Minibinder design against a putative glucose-6-phosphate 1-epimerase from Pseudomonadota

Target sequence: MSASQKLGNTTFHGLDAVRLTLPDGSTAVISAFGAQALSWVPAGGGERLYLSPQADFGGSVPIRGGVPVVFPQFAERGPLPKHGFARTATWTLEEWREQPEAEEGGFACAVYSLTADDASRTLWPHDFRAELTVALTRDRLDIELEVENPGNEPLEFTGGLHTYLRVKEVENVTLTGLHGSRRQLPGSQETKVETGPELMVDDEVDQVYLDVPRPLLLKDGRQALAIASEGFPDVVVWNPWEHRCASLKDMPANGFRHMLCVEAVAVGKPVVVAPGASWWGRQTLVTLDA

Starting binder sequence: MSKFELMYKIFKKYYKLYKKSKSKRDTAKEFLIKLLEEDFEEDEETENAIEMILDMSEEDLEKLAENFYRNPGYDEWIFKREKRRERR

Predicted starting complex, target first:
């Protein structure tokens, strides 16, 4: 890959990026900053990821939207800054390719890597190699995080994919598939079994659901999205609602109306990677529009 | 077997055996549940797959199954990832 190809094939809000395109016109955009998917538009149109119009793309603070990579710490559950350092690091583009000749509408992917360096060791004194893959296919986006432990001691982390889904009006959506799972409030060790058949949003939601075994279904009028995961046992559902949203410098005060986070995470129990081994987790988004 | 590998395998059989059939006795859900009960080991992943199928409408399940089976990039991507892991 030439030096210019290592920067990607486009810029997006001033960031080096890869735009993946399929023959059906669907696209995805991934930024080298944070290895962060920022846009996914399936064939037929309609952006599926929420990206705040007030997000800071300056390359020094987290971007509000898309799919931030949370690694190696979920939230404030440890000594590192909130959500770790991966989403504010510049990752190395290892590979991107498009195979428009692939059957059923083609295939495209981008692969980014992040390895330990002096800056990461200042915060988290461990060797690691993380790899983030975004794959685009017909009606589908896959995002996979792989973490390799090249060191001589077990490597332990929490984190995942902090996916911001775009919705028309959050009060009108439903999310199904969480019944039977234990839910845990932020800052609490207490859990309760979720008994509601559908989650609806009419106030702030900040819920950790543990050991979710099934795909989730997000319904937004005639639009539907299946949300599946592997390797990430837990799900976070987040909407800041009006009051908290107004306090976020990187979102418009009414931005909460147009997003729902459905995160694929490992937080109930840390991931433990044996020396010389690797672990991976994946979130899959499939449009099921009527 | 991983969740995605199991889903790929059952949805592949859905396409080959159910979707192409001219005369269907079972619904898509009935076909897939029977397949999981008869052709796969009784384990946690099989149970989770059955629960997933029961939770979805026929229409949503058929769309998901078509996506998983008819996604040729998924096959190529998965095989390349598995081969790399075997070499490490």
């Amino acid at each position: 890959m030439s030096a210019s190809q290592k920067l990607g094939n486009t810029t997006f809000h001033g960031l080096d990026a890869v735009r993946l395109t399929l023959p059906d016109g669907s696209t995805a955009v991934i930024s080298a900053f944070g290895a962060q998917a920022l846009s996914w538009v399936p064939a037929g149109g309609g952006e599926r990821l929420y990206l705040s119009p007030q997000a800071d793309f300056g390359g020094s603070v987290p971007i509000r939207g898309g799919v931030p990579v949370v690694f190696p710490q979920f939230a404030e559950r440890g000594p590192l800054p909130k959500h770790g350092f991966a989403r504010t690091a510049t990752w190395t583009l290892e590979e991107w390719r498009e195979q428009p000749e692939a059957e059923e509408g083609g295939f495209a992917c981008a692969v980014y890597s992040l390895t330990a360096d002096d800056a990461s060791r200042t915060l988290w004194p461990h060797d690691f190699r993380a790899e983030l893959t975004v794959a685009l296919t017909r009606d589908r986006l896959d995002i996979e995080l792989e973490v390799e432990n090249p060191g001589n001691e077990p490597l332990e982390f929490t984190g995942g994919l902090h996916t911001y889904l775009r919705v028309k009006e959050v009060e009108n959506v439903t999310l199904t598939g969480l019944h039977g799972s234990r839910r845990q409030l932020p800052g609490s060790q207490e859990t309760k079994v979720e008994t509601g058949p559908e989650l609806m949003v009419d106030d702030e939601v900040d819920q950790v659901y543990l050991d979710v075994p099934r795909p989730l279904l997000l319904k937004d009028g005639r639009q539907a999205l299946a949300i599946a995961s592997e390797g990430f046992p837990d799900v976070v559902v987040w909407n800041p609602w009006e009051h908290r949203c107004a306090s976020l410098k990187d979102m418009p005060a009414n931005g909460f109306r147009h997003m729902l986070c459905v995160e694929a995470v490992a937080v109930g129990k840390p991931v433990v990677v044996a020396p010389g081994a690797s672990w991976w987790g994946r979130q899959t988004l499939v449009t099921l529009d009527a | 077997m991983s969740k995605f590998e199991l889903m790929y395998k059952i949805f592949k059989k859905y396409y080959k055996l159910y979707k192409k059939s001219k005369s269907k006795r079972d619904t898509a859900k009935e076909f897939l549940i029977k397949l999981l009960e008869e052709d796969f080991e009784e384990d946690e992943e099989t149970e989770n797959a059955i629960e997933m199928i029961l939770d979805m409408s026929e229409e949503d399940l058929e769309k998901l199954a078509e996506n998983f089976y008819r996604n040729p990039g998924y096959d190529e991507w998965i095989f390349k990832r598995e081969k790399r892991r075997e070499r490490r």

All structures and binding outcomes here are computer predictions, not measurements.

Step 1. Binder E76, in helix 5, forms a salt bridge with target R97 and is mutated to arginine. E76R leaves predicted binding about as it is. The bridge disappears and R76 rests against target F107, so this charge pair seems dispensable. The starting design remains the current lead.

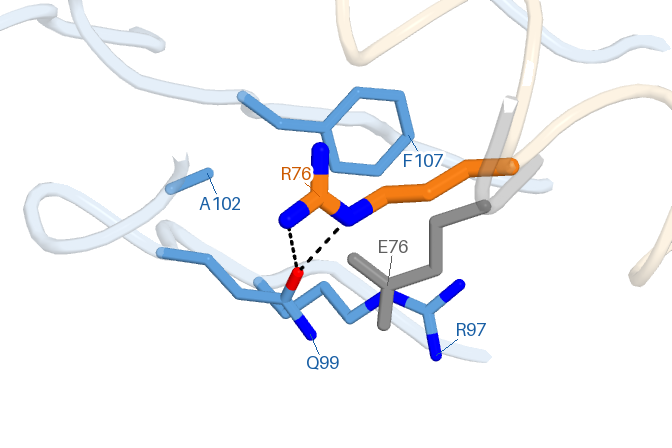
E76R near target R97, Q99, A102 and F107, with the old side chain in gray, the new one in orange and target residues in blue. These views use one predicted model apiece and draw its polar contacts as dashes; the text goes by what most predictions agree on, which may be fewer bonds.

Step 2. W77Y changes a helix 5 tryptophan that lies across target F107, T133, A135, D142, E144 and R282. Benchmarked against the current lead, the variant ranks about equally for predicted binding and is not kept. Y77 touches only target R97 and F107, suggesting that the broad footprint of the tryptophan contributes less than its size implies.

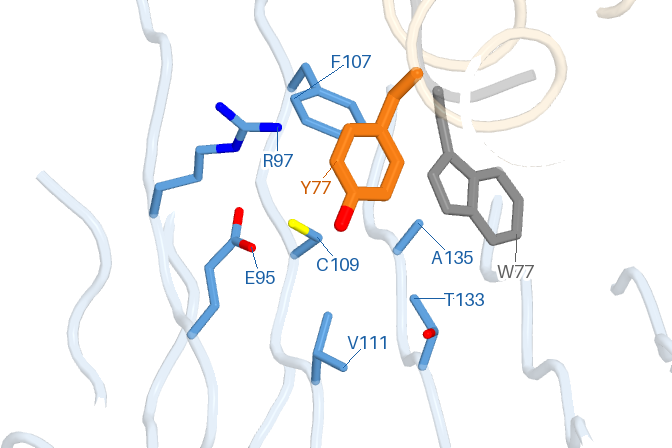
W77Y with target E95, R97, F107, C109, V111, T133 and A135.

Step 3. Binder M56, in the loop between helices 3 and 4, has no lasting contact with the target. The takeaway for M56W is that predicted binding improves, and the variant becomes the current lead. W56 settles onto target P215, L217 and A226, and covering this nonpolar patch with a large ring is the likely benefit. Elsewhere, binder K80 gains a salt bridge to target E131, while binder D55 loses one to target R214.

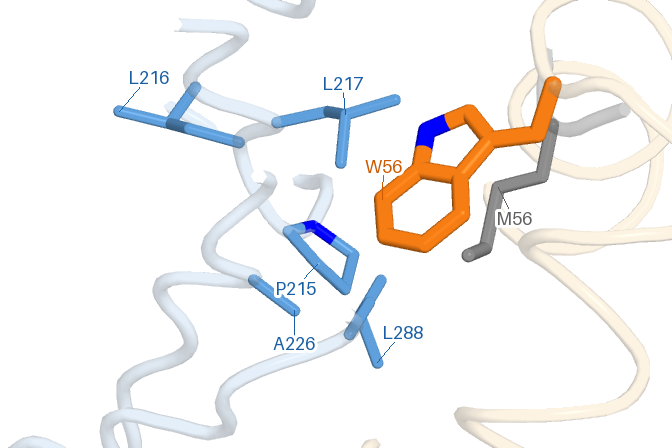
M56W with target P215, L216, L217, A226 and L288.

Step 4. E51R reverses the charge of a helix 3 residue that pairs with target R214. The result is predicted to be a far looser binder than the current lead and is dropped. The model finds no reliable placement for it, so its contacts are unknown. Turning an attraction into a repulsion between arginines is a plausible cause.

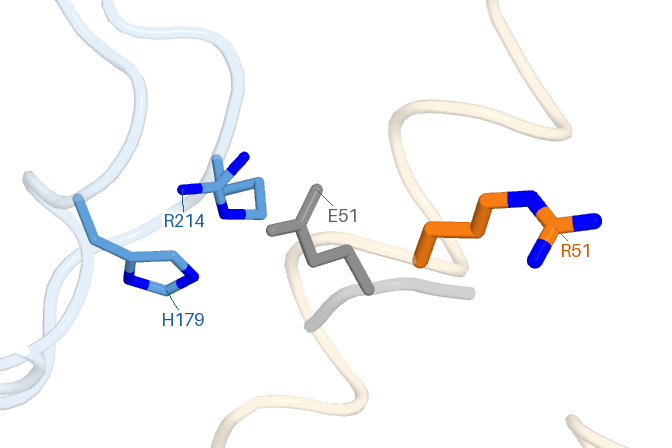
E51R, laid onto the earlier design's pose, with target H179 and R214.

Step 5. E76Q removes the charge from binder E76, which in the current lead bridges to target R97 and touches F107. The mutation leaves predicted binding essentially unchanged and is not kept. Q76 makes no persistent target contact. With acidic, basic and neutral side chains faring alike, position 76 appears to matter little.

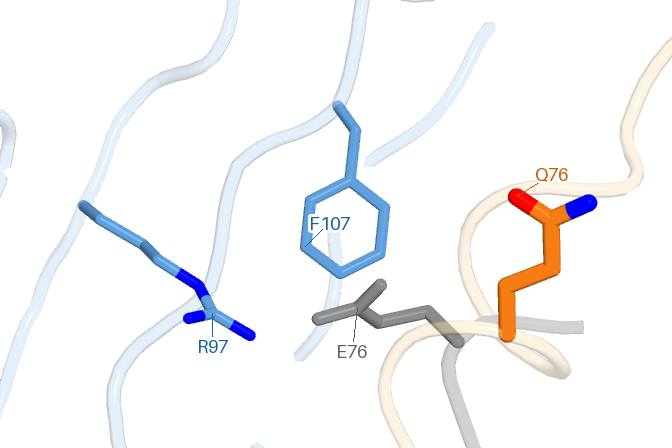
E76Q with target R97 and F107.

Step 6. E82D shortens a helix 5 side chain that has no stable target contact. The variant ranks higher for predicted binding and becomes the current lead. The binder shifts on the target, and D82 forms a salt bridge with target R282 and touches W280, despite lying near the acidic E144. Binder D60 now reaches target L217 and binder Y74 reaches F107, while W77 leaves D142 and R282. Since the charge is unchanged, the gain probably reflects how the shorter acid fits, together with the shift.

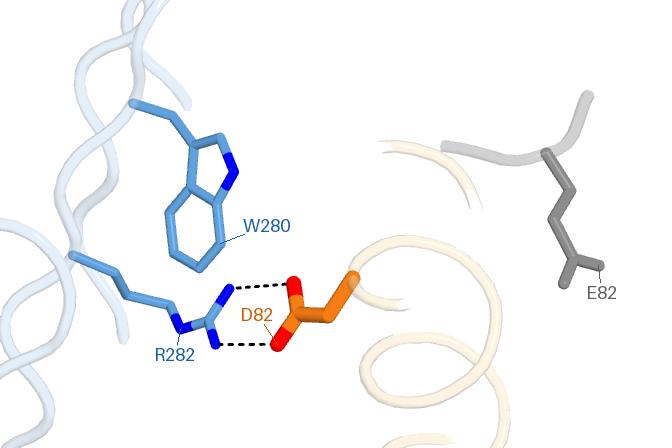
E82D with target W280 and R282, the old binder laid onto the new pose.

Step 7. W56E puts an acid in place of the loop tryptophan covering target P215, L217 and A226. Predicted binding deteriorates sharply, and the lead keeps W56. No dependable bound structure emerges. Methionine was tolerated here without steady contacts, so the problem probably goes beyond losing the ring: a carboxylate is costly to place against a nonpolar surface.

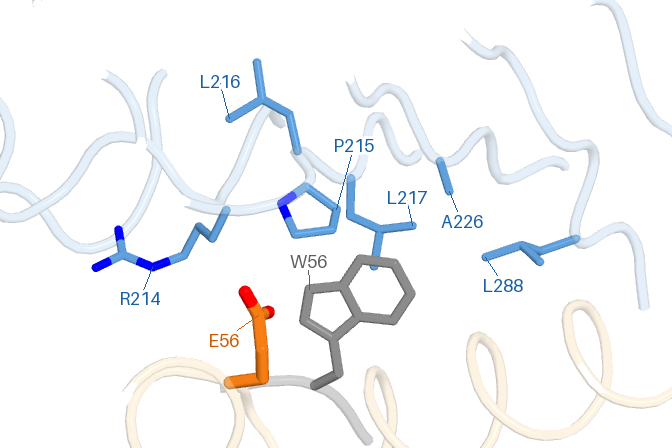
W56E with target R214, P215, L216, L217, A226 and L288.

Step 8. K63I, N71S and R88K are made together. Binder K63, in helix 4, touches target L288 and D289 and hydrogen bonds to the D289 backbone. Loop residue N71 bonds to the backbone of target R138, and the terminal R88 pairs with target E146 and bonds to S278. The combination is predicted to bind far more loosely than the current lead and is discarded. Its position on the target is uncertain. Isoleucine has no side-chain hydrogen bond donor, and serine and lysine may not reach the old partners, but no single mutation can be blamed.

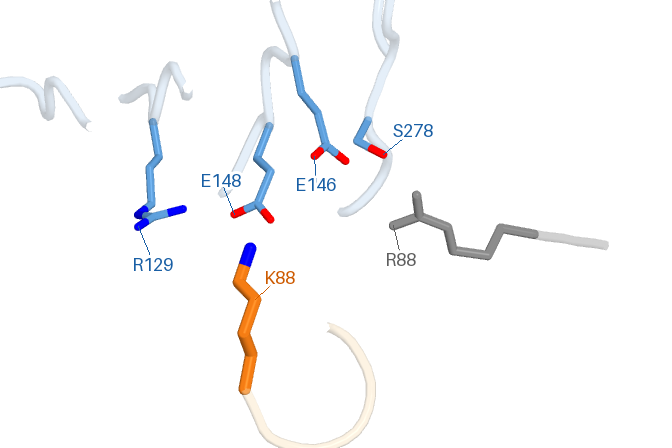
R88K, laid onto the earlier design's pose, with target R129, E146, E148 and S278.

Step 9. K3M, D75I and I78L are made together. Binder K3, in helix 1, touches target E230 and shares a backbone hydrogen bond with it. In helix 5, D75 pairs with target R140 and I78 leans on target R282. The set greatly strengthens predicted binding, and all three mutations enter the current lead. M3 lies against target P215, I75 only grazes R140, and L78 stays on R282. Binder G73 also gains a backbone hydrogen bond to target E103, and binder W77 reaches Q99. Extra nonpolar contact at P215 and a better seated helix 5 may both help, but the contributions cannot be separated.

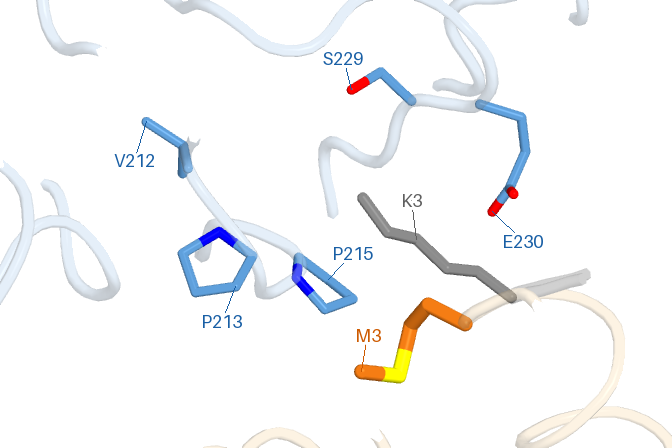
K3M with target V212, P213, P215, S229 and E230.

Step 10. M7W enlarges a helix 1 residue with no regular target contact. Against the current lead, the variant ranks lower for predicted binding and is rejected. W7 does reach target P215 and A228, but binder N71 loses its close contact with target R138, and W77 leaves Q99 and P100. The contacts give no clear explanation, though the ring may crowd a patch already served by M3, M52 and W56.

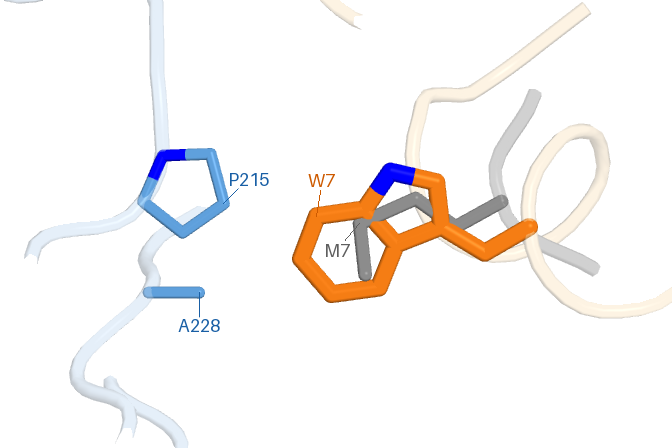
M7W with target P215 and A228.

Step 11. R70D reverses the charge of a helix 4 arginine that sits against the like-charged target R138. Predicted binding holds steady, and the lead keeps R70. D70 forms a salt bridge with R138, while the binder loses the G73 bond to target E103 and the W77 contacts with Q99 and P100. These changes may cancel, or the new pair may be too exposed to water to add much.

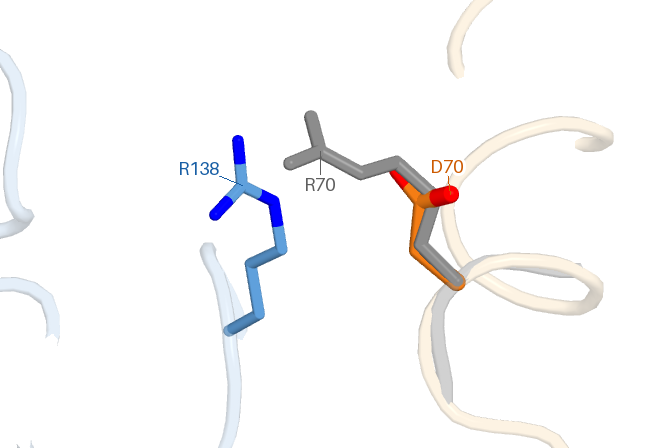
R70D with target R138.

Step 12. R85M replaces a helix 5 arginine that bridges to target E144 and E146, lies against W280 and sits near R282. The result is a looser predicted binder than the current lead and is set aside. M85 keeps the W280 contact but cannot form the salt bridges. The positive charge therefore seems valuable here, even with target R282 close by.

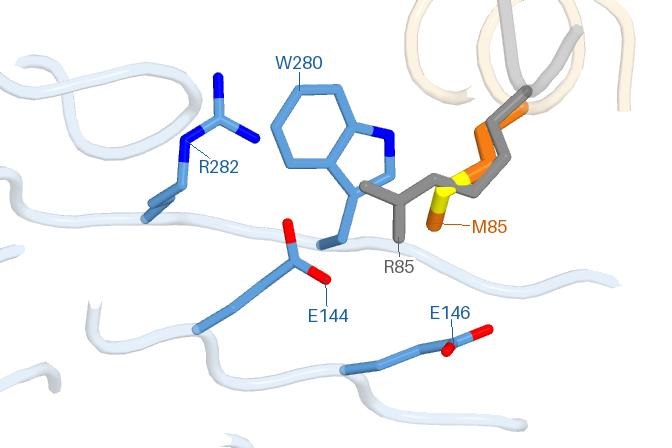
R85M with target E144, E146, W280 and R282.

Step 13. S2N, D60Q and R81Y are made together. Binder S2, near the N-terminus, brushes target E230. D60, in helix 4, pairs with target K219 and touches L217 and L288, while R81, in helix 5, pairs with target E144 near R282. The set greatly weakens predicted binding and is not carried forward. The binder shifts, N2 hydrogen bonds to E230, Q60 retains only L217, and Y81 makes marginal contact with E144 and E146. The lost salt bridges are likely suspects, although binder M3 also leaves target P215 and no mutation is tested alone.

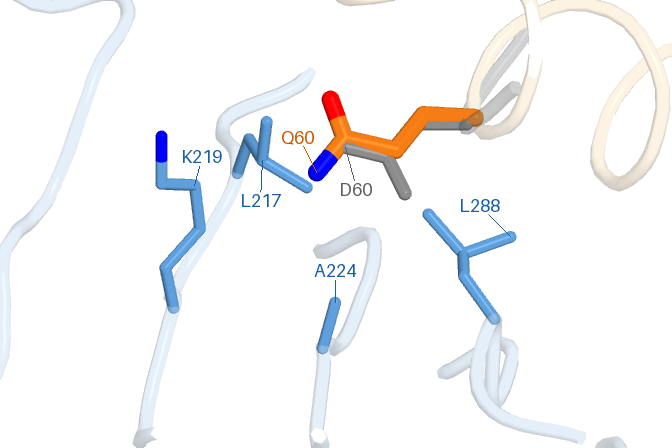
D60Q with target L217, K219, A224 and L288.

Step 14. E59F puts an aromatic ring on helix 4, where the glutamate has no consistent target contact. The variant ranks far below the current lead for predicted binding and is dropped. F59 touches target A290 at the end of the chain, while binder N71 loses its hydrogen bond and contact with target R138, and G73 loses its bond to E103. The ring may disturb how the binder sits, but the contacts do not fully explain so large a drop.

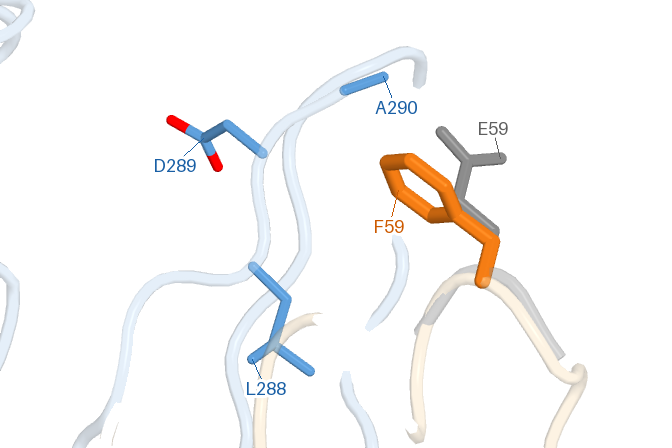
E59F with target L288, D289 and A290.

Step 15. P72Y, G73V and R81K all fall in helix 5. Binder P72 touches target E103, G73 shares a backbone hydrogen bond with it, and R81 pairs with target E144 near R282. Predicted binding stays about level, so the current lead stands. Y72 touches target E104, V73 has no lasting contact, and K81 preserves the E144 bridge. Lysine seems an adequate substitute at 81, though effects within the set could offset one another.

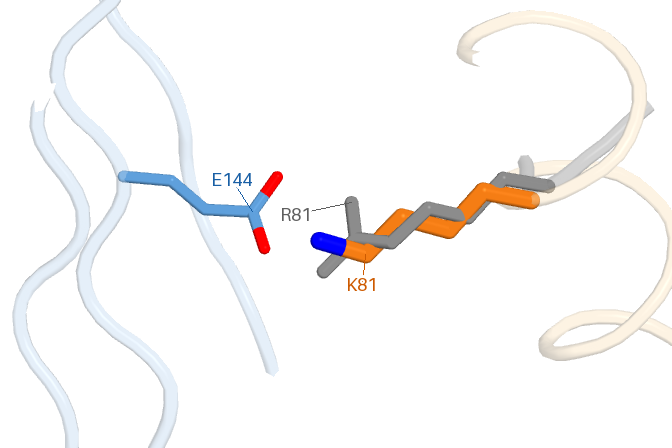
R81K with target E144.

The best design overall comes from step 9 and carries K3M, M56W, D75I, I78L and E82D. It is predicted to bind far better than the starting design, with a confidently modelled interface.

Final binder sequence: MSMFELMYKIFKKYYKLYKKSKSKRDTAKEFLIKLLEEDFEEDEETENAIEMILDWSEEDLEKLAENFYRNPGYIEWLFKRDKRRERR

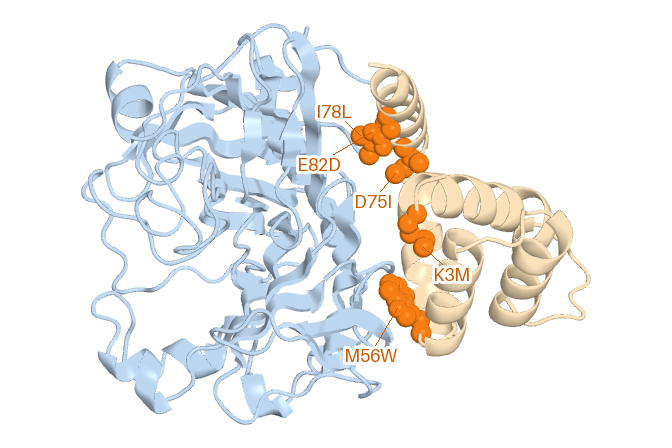
The final complex, with the target in pale blue, the binder in pale orange and side chains that differ from the start as orange spheres.

The predictions favor a binder that covers the target's nonpolar P215, L217 and A226 patch and matches the charges along the rest of the site. Binder position 56 does best with tryptophan, with M52 and M3 also on target P215. Position 51 favors an acid facing target R214, position 82 the short acid aspartate facing R282, and position 85 an arginine reaching E144 and E146.

Evidence from combined mutations is less direct. It supports keeping M3, I75 and L78 as a set, an acid at binder 60 for target K219, a base at 81 for E144, and the hydrogen bond donors K63 and N71 for the target backbone. Positions 70, 76 and 77 tolerate the substitutions tried.

The predictions disfavor an acid at 56, a base at 51, methionine at 85, and the large aromatics tried at 7 and 59, where new contacts come with weaker predicted binding.